Client: This site on a phage protein sets a greasy helical patch beside a polar stretch carrying both positive and negative charge. How should an antibody Fv meet both kinds of chemistry?

The target is: MSMEDMQEEIELWEINTQSFTVFNSMSTQWRTGMGGATGLDYAVLPVVMELLDVEQDDRKRVFGDVRLMEQEALDTMADARD

The starting design is: VH: QVQLQESGPGLVKPSETLSLTCTVSGFSVSSYSWHWVRQAPGKGLEWLGVIISEDLNYYNTPFTSRLTISVDTSKNQFSLKLSSVTAADTAVYYCARAENGAFDHWGQGTLVTVSS VL: EIVLTQSPDFQSVTPKEKVTITCRASQSVGNNLHWYQQKPDQSPKLLIKHASTLQSGIPSRFSGSGSGTDFTLTINSLEAEDAATYYCQQSTSALFTFGQGTKLEIK

Structure prediction before any mutation:
């Protein structure tokens, strides 16, 4: 593994860490229906971003990342039910 | 059936701490978000703050130095402490649950009077 | 802080009339605007969520419309039991806020 490869991997991990921390802080906010979880309660997301000091310039990106993580989690939950 | 009920002293002396508890039944306090709202006599509704998990809470700007909202999952309760109260803190206090930002369940409300 | 301004503050109304209450936000709230009814000595009751979605168990004479900054609650045929104070509330920011209220009385 070259120094360049290691630096790139560290940078990707750091970007994902903030969004992942925000996503995990939403863990109490899954809405549920008859078939299980239906999605996150996004009315809580601004609160979590304030509490985790997410910079204003980063919030659009973090929102998009949380939506991707939400979809992956919903897919995983649906697969586990099958 | 989700039900919320406020409890606590109805009379508090100025400069002391107002303390209220909301008991939740029919649903777990570990999910969704839980709020306190108050209403001074003859006035409108004022949002005080929210707790979304044990260590994640957010308060309305005028209350950030005086307000603490906490949750006790073992009792299925969440609570409010407001320090250094004055007559301006006399109000009916409501606990409420939010889903997608809308308050779909409310307690019956409890009047707290701040008087010497 | 997002300020919600309701109009009118007070309205005296006749049964069976159509009643319209407005809520104006100081900045866009998208559709994150909700309406509540509060009768004397009672807790608020959710009527409309997300601008236009009727809450389960609420009579169909209640409806909501609008988006962004301008919102309307409509009661199509007022009944005597609708005498109450009505509030709008926004949930777009971390800081939730309420309008100042609109009191409806029966003539």
């Amino acid at each position: 593994m070259s120094m360049e490869d290691m630096q790139e991997e560290i940078e990707l991990w750091e970007i994902n860490t903030q969004s992942f921390t925000v996503f995990n802080s939403m863990s109490t906010q899954w809405r549920t229906g008859m078939g299980g979880a239906t999605g996150l309660d996004y009315a809580v997301l601004p609160v979590v971003m304030e509490l985790l000091d997410v910079e204003q310039d980063d919030r659009k990106r973090v929102f998009g990342d949380v939506r991707l993580m939400e979809q992956e989690a919903l897919d995983t939950m649906a697969d586990a039910r099958d | 059936q989700v039900q919320l009920q406020e409890s606590g002293p109805g009379l508090v002396k100025p400069s002391e701490t107002l303390s209220l508890t909301c008991t939740v039944s029919g649903f777990s306090v570990s999910s969704y978000s839980w709020h306190w709202v108050r209403q001074a006599p003859g006035k409108g509704l004022e949002w005080l703050g929210v707790i979304i998990s044990e260590d994640l809470n957010y308060y309305n700007t005028p209350f950030t130095s005086r307000l603490t909202i906490s949750v006790d999952t073992s009792k299925n309760q969440f609570s409010l402490k407001l320090s250094s109260v004055t007559a301006a803190d006399t109000a009916v206090y409501y606990c409420a649950r939010a889903e997608n930002g809308a308050f779909d369940h409310w307690g019956q409300g409890t009047l707290v009077t701040v008087s010497s | 802080e997002i300020v919600l301004t309701q109009s009118p503050d007070f309205q005296s109304v006749t049964p069976k009339e159509k009643v319209t209450i407005t809520c104006r936000a100081s900045q866009s709230v998208g559709n994150n605007l909700h309406w509540y009814q509060q009768k004397p000595d009672q807790s608020p009751k959710l009527l409309i969520k997300h601008a236009s979605t009727l809450q389960s168990g609420i009579p169909s004479r209640f409806s909501g419309s609008g988006s962004g900054t301008d919102f309307t609650l409509t009661i199509n045929s007022l009944e005597a039991e609708d005498a109450a104070t009505y509030y709008c509330q926004q949930s777009t920011s971390a800081l939730f806020t309420f309008g100042q209220g609109t009191k409806l009385e029966i003539k």

Consultant: Numbering sequentially along each chain, heavy Val50, Ile52, Leu56 and Tyr58 and light Ala94 cover the target helix from Val44 to Leu51. Heavy Tyr32 and Asn100 meet the polar side, at target Thr28, Gln29, Arg31 and Asp41. All structures and binding effects here come from computational prediction rather than laboratory measurement.

Client: Heavy Ile52 makes backbone hydrogen bonds with target Thr28 and Gln29 and rests against Gln29, Val44 and Val47, while heavy Leu56 contacts target Ser25 and Leu51. What is the impact of I52Y with L56Q?

Consultant: Predicted binding strength decreases, and no reliable pose emerges. Tyrosine may be too bulky or glutamine too polar, but the pair cannot be separated.

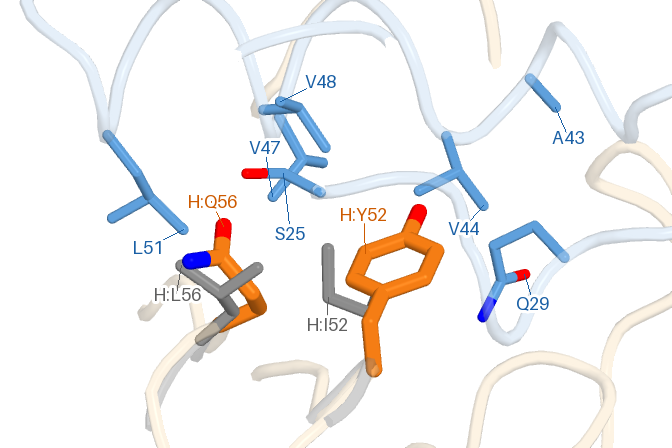
Heavy I52Y and L56Q are overlaid on the earlier pose, old side chains gray and new ones orange, with target Ser25, Gln29, Val44, Val47 and Leu51 among the blue residues. These views use one predicted model apiece and draw its polar contacts as dashes; a bond that most other predictions lack is treated as absent in the text.

Client: Heavy Tyr32 forms backbone hydrogen bonds with target Thr28 and Gln29 and lies against Arg31. What does Y32T mean for engagement?

Consultant: Weaker engagement is predicted, with the binder's placement uncertain. A short, branched threonine probably cannot replace the ring's broad surface.

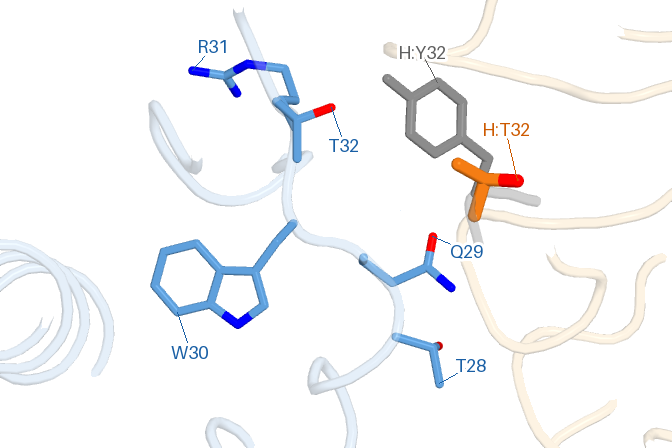
Heavy Y32T is shown with target Thr28, Gln29 and Arg31.

Client: Heavy Asn57 only grazes target Leu51. Does N57S strengthen the hold?

Consultant: Yes, predicted binding is far stronger, making this the best design so far. Serine also just grazes Leu51, so direct contact doesn't explain the gain. It may better suit the loop between heavy Leu56 and Tyr58.

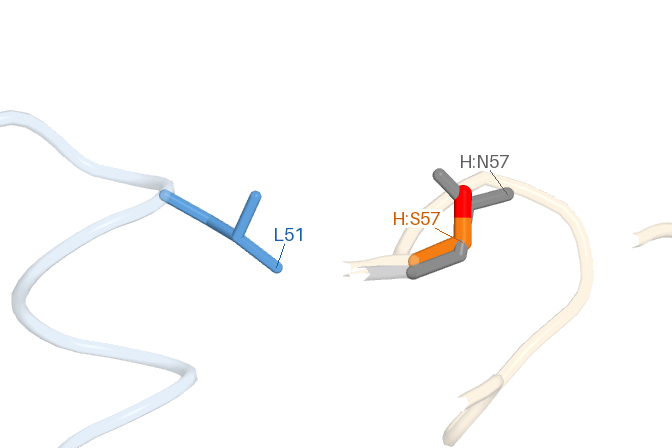
Heavy N57S is shown with target Leu51.

Client: With N57S carried forward, heavy Tyr32 keeps its backbone bonds to target Thr28 and Gln29. How does Y32R affect binding strength?

Consultant: It falls sharply in the prediction. Arginine retains both bonds and lies against target Arg31, but the pose shifts. Bringing two positive charges together may be the cost.

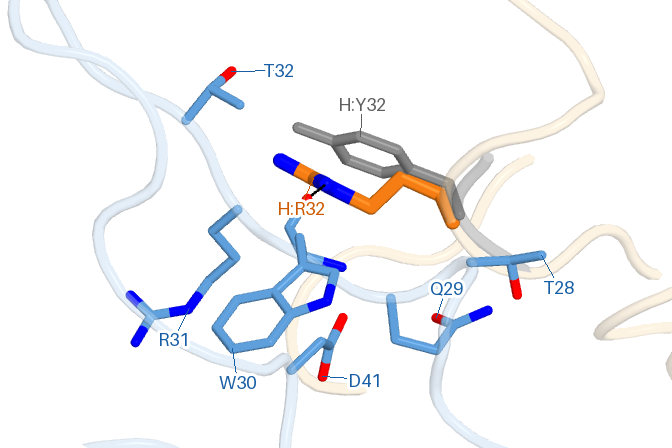
Heavy Y32R is shown with target Thr28, Gln29, Arg31 and Asp41.

Client: Heavy Ser33 brushes target Gln29 and Val44. What consequence do you expect from S33V?

Consultant: Much weaker predicted engagement, without a dependable pose. Serine may occupy a space too tight or too polar for valine.

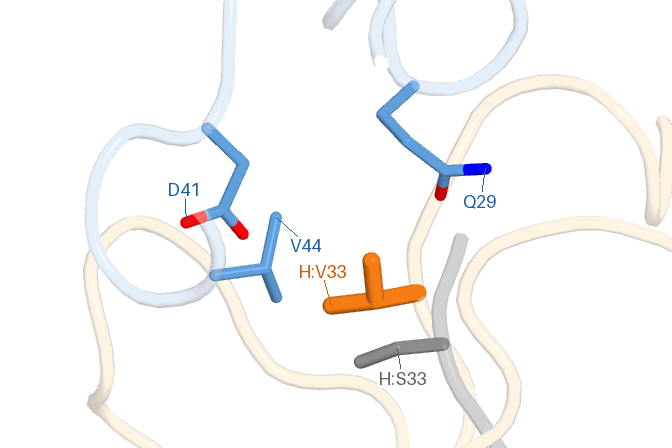
Heavy S33V is shown with target Gln29, Asp41 and Val44.

Client: Heavy Ser30 scarcely reaches target Thr28, and light Ser91 scarcely reaches target Ala43. Does heavy S30L with light S91Y tighten the grip?

Consultant: No, modelled binding stays roughly where it was, and neither is kept. The tyrosine settles against Ala43 while the leucine remains peripheral, so added contact brings no net benefit in this variant.

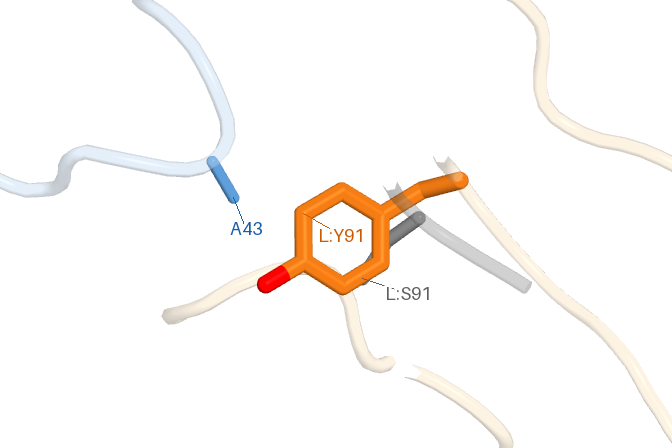
Light S91Y is shown with target Ala43.

Client: Heavy Ser33 lightly touches target Gln29 and Val44, as heavy Ser57 does target Leu51. What is the impact of S33P with S57Y?

Consultant: Computed binding strength drops steeply, and the contacts become uncertain. Proline could distort its loop, or tyrosine could undo the benefit of Ser57; either or both may be responsible.

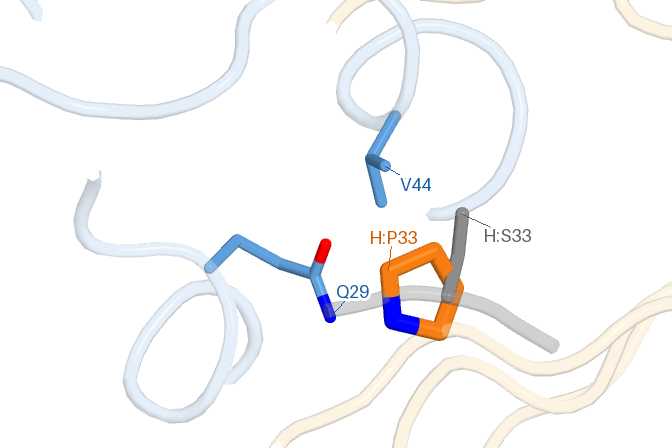
Heavy S33P is overlaid on the earlier pose with target Gln29 and Val44.

Client: Heavy Glu99 makes marginal contact with target Asp41. What follows for engagement from E99D?

Consultant: Stronger engagement is predicted, and this becomes the best design so far. Aspartate forms a salt bridge with target Arg31, although it also sits near the negative Asp41. The shorter side chain seems to place the same charge where attraction outweighs repulsion.

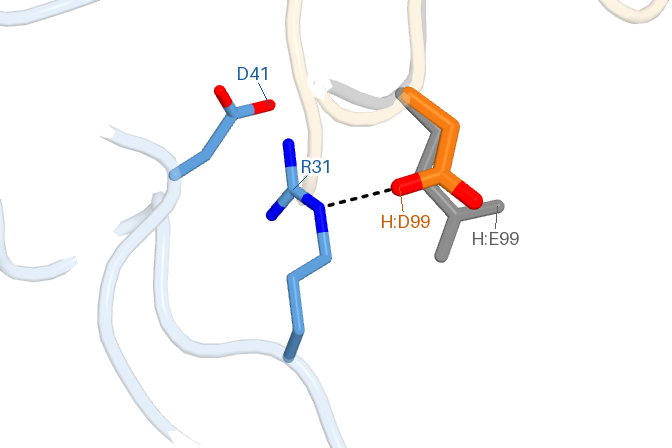
Heavy E99D is shown with target Arg31 and Asp41.

Client: Heavy Leu56 rests on target Ser25 and Leu51. Does L56I strengthen the hold?

Consultant: No, predicted binding gets far weaker, with no trustworthy pose. Isoleucine is just as large and greasy but branches nearer the backbone, which suggests that shape matters here.

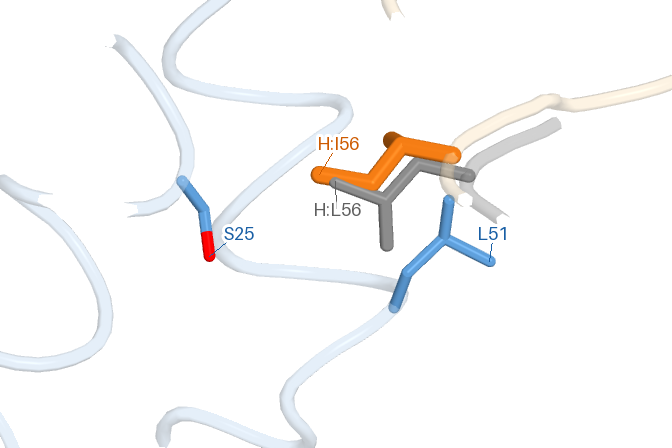
Heavy L56I is shown with target Ser25 and Leu51.

Client: Light Thr92 skims target Pro46. What does T92S do to binding strength?

Consultant: It is essentially unaffected in the prediction, so threonine stays. Serine skims Pro46 too, and the missing methyl group probably contributes little.

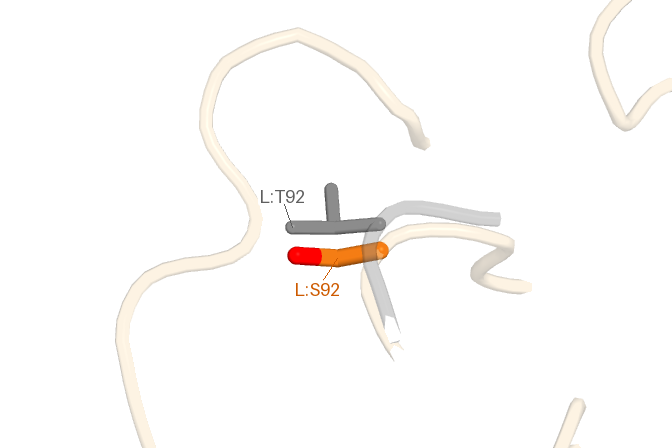
Light T92S is shown with no target residue close enough to draw.

Client: Light Ala94 sits against target Pro46 and Val47. What do you predict for A94V?

Consultant: Much weaker engagement is expected, and the binder cannot be placed reliably. Alanine likely fills the available room against the helix, leaving none for two more methyl groups.

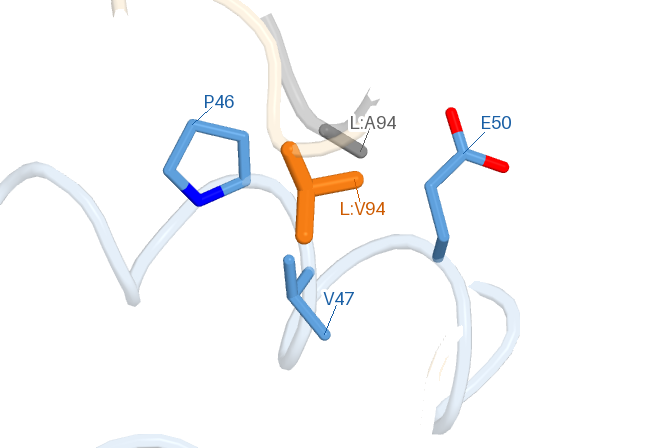
Light A94V is overlaid on the earlier pose with target Pro46, Val47 and Glu50.

Client: Heavy Ser33 now brushes target Gln29, Arg31 and Val44, and heavy Ser53 brushes target Thr28. Does S33F with S53I improve the hold?

Consultant: No, modelled binding gets far weaker, and the pose is unresolved. Either mutation could contribute, though crowding at heavy position 33 would agree with the valine result.

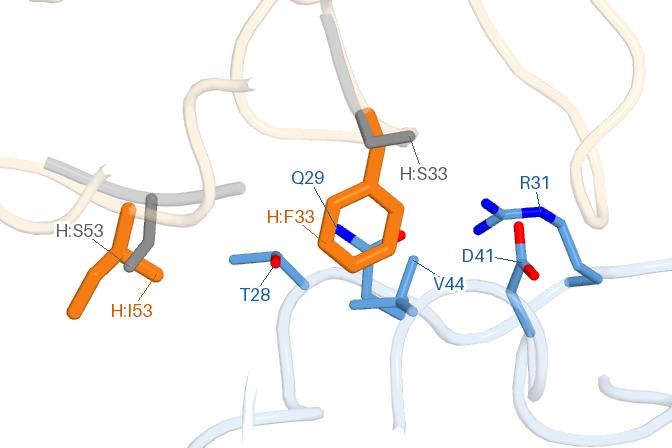
Heavy S33F and S53I are overlaid on the earlier pose with target Thr28, Gln29, Arg31, Asp41 and Val44.

Client: In the best design so far, heavy Ile52 has a backbone hydrogen bond with target Thr28 and leans on Val44. What is the impact of I52M?

Consultant: Predicted binding strength decreases. Methionine keeps those contacts and adds target Gln29, Val47 and Val48, so the contacts don't account for the loss. Holding a more flexible side chain still may carry a cost.

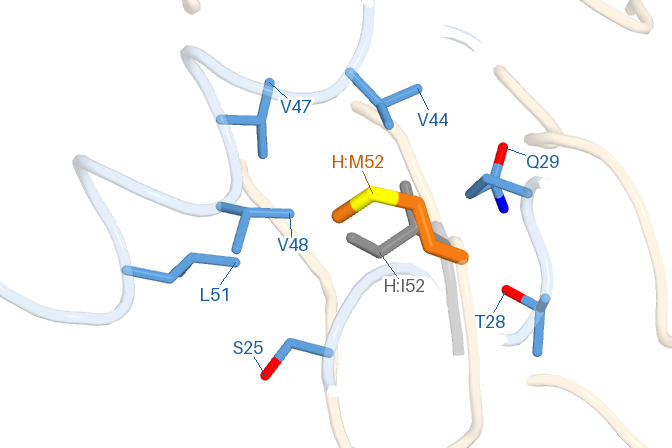
Heavy I52M is shown with target Thr28, Gln29, Val44, Val47 and Val48.

Client: Heavy Ala98 hardly touches target Arg31 and Asp41, and light Phe96 hardly touches target Ala43. What is the consequence of heavy A98G with light F96W?

Consultant: Engagement is predicted to be stronger, and both join the best design so far. Tryptophan's larger ring rests on Ala43, while glycine's contacts remain faint. The ring may fill a gap, or glycine may relax its loop, but this variant doesn't distinguish them.

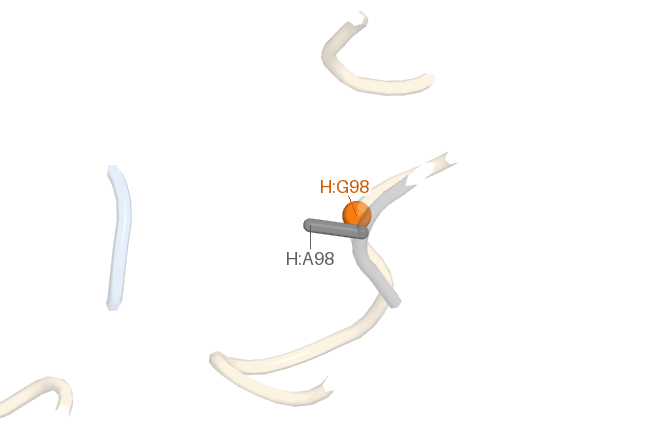
Heavy A98G is shown with no target residue close enough to draw.

Client: With light Trp96 lying against target Ala43, does W96S strengthen binding?

Consultant: No, predicted binding gets far weaker, with no convincing pose. Removing the ring probably leaves a cavity. That argues for bulk here, without establishing how much tryptophan adds over phenylalanine.

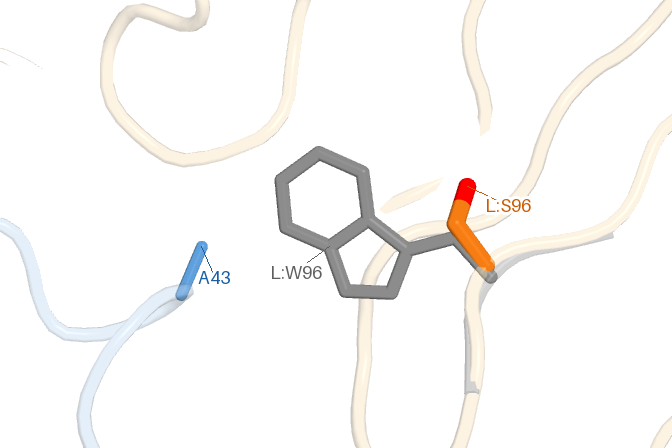
Light W96S is overlaid on the earlier pose with target Ala43.

Client: Heavy Ser53 grazes target Thr28, and light Thr92 grazes target Pro46. How does heavy S53T with light T92W affect binding strength?

Consultant: A large decrease is predicted. The new threonine presses against Thr28, while the tryptophan still only skims Pro46. Heavy Ile52 gains contact with target Gln29 and Val47, and heavy Val50 loses Val47. This rearrangement may be unfavorable, but neither mutation can be blamed alone.

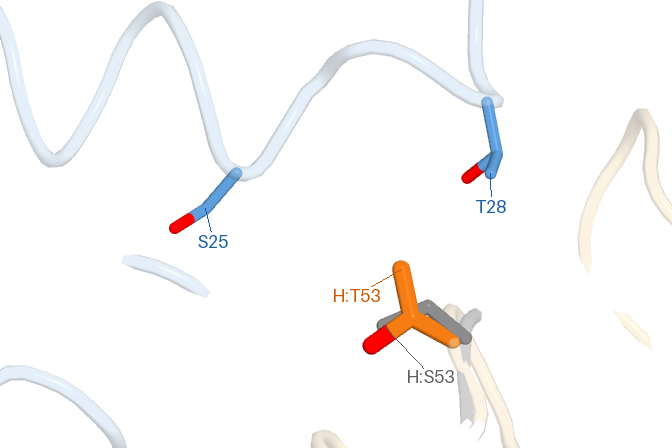
Heavy S53T is shown with target Ser25 and Thr28.

Client: Which design is best overall?

Consultant: The one carrying heavy N57S, A98G and E99D with light F96W. Its predicted binding is far better than the starting design's, and its interface is modelled with confidence.

Its sequence is: VH: QVQLQESGPGLVKPSETLSLTCTVSGFSVSSYSWHWVRQAPGKGLEWLGVIISEDLSYYNTPFTSRLTISVDTSKNQFSLKLSSVTAADTAVYYCARGDNGAFDHWGQGTLVTVSS VL: EIVLTQSPDFQSVTPKEKVTITCRASQSVGNNLHWYQQKPDQSPKLLIKHASTLQSGIPSRFSGSGSGTDFTLTINSLEAEDAATYYCQQSTSALWTFGQGTKLEIK

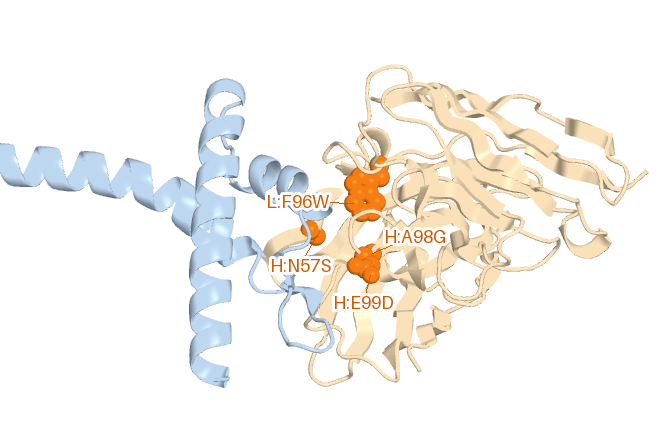
The final complex shows the target in pale blue and the binder in pale orange, with side chains that differ from the start as orange spheres.

Client: What does this target want from a binder?

Consultant: On the helix, the predictions favor closely fitted hydrophobic side chains: heavy Val50 on target Val47, heavy Ile52 on target Val44, heavy Leu56 on target Leu51, and heavy Tyr58 across target Val47, Glu50 and Leu51. They favor a small alanine at light 94, against target Pro46 and Val47, and a large aromatic at light 96, over target Ala43.

On the polar side, they favor heavy Tyr32, with its backbone bonds to target Thr28 and Gln29 and its contact with Arg31. Heavy Asp99 supplies a short acid for that same arginine, and heavy Asn100 makes a backbone hydrogen bond with target Asp41. Serine is preferred at heavy 33 and 57 despite little direct contact, while heavy Gly98 is supported only alongside light Trp96.

The predictions argue against branching near the backbone at heavy 32, 33 and 56 or light 94, arginine at heavy 32, methionine at heavy 52, and losing the ring at light 96. They favor fit over sheer amount of contact.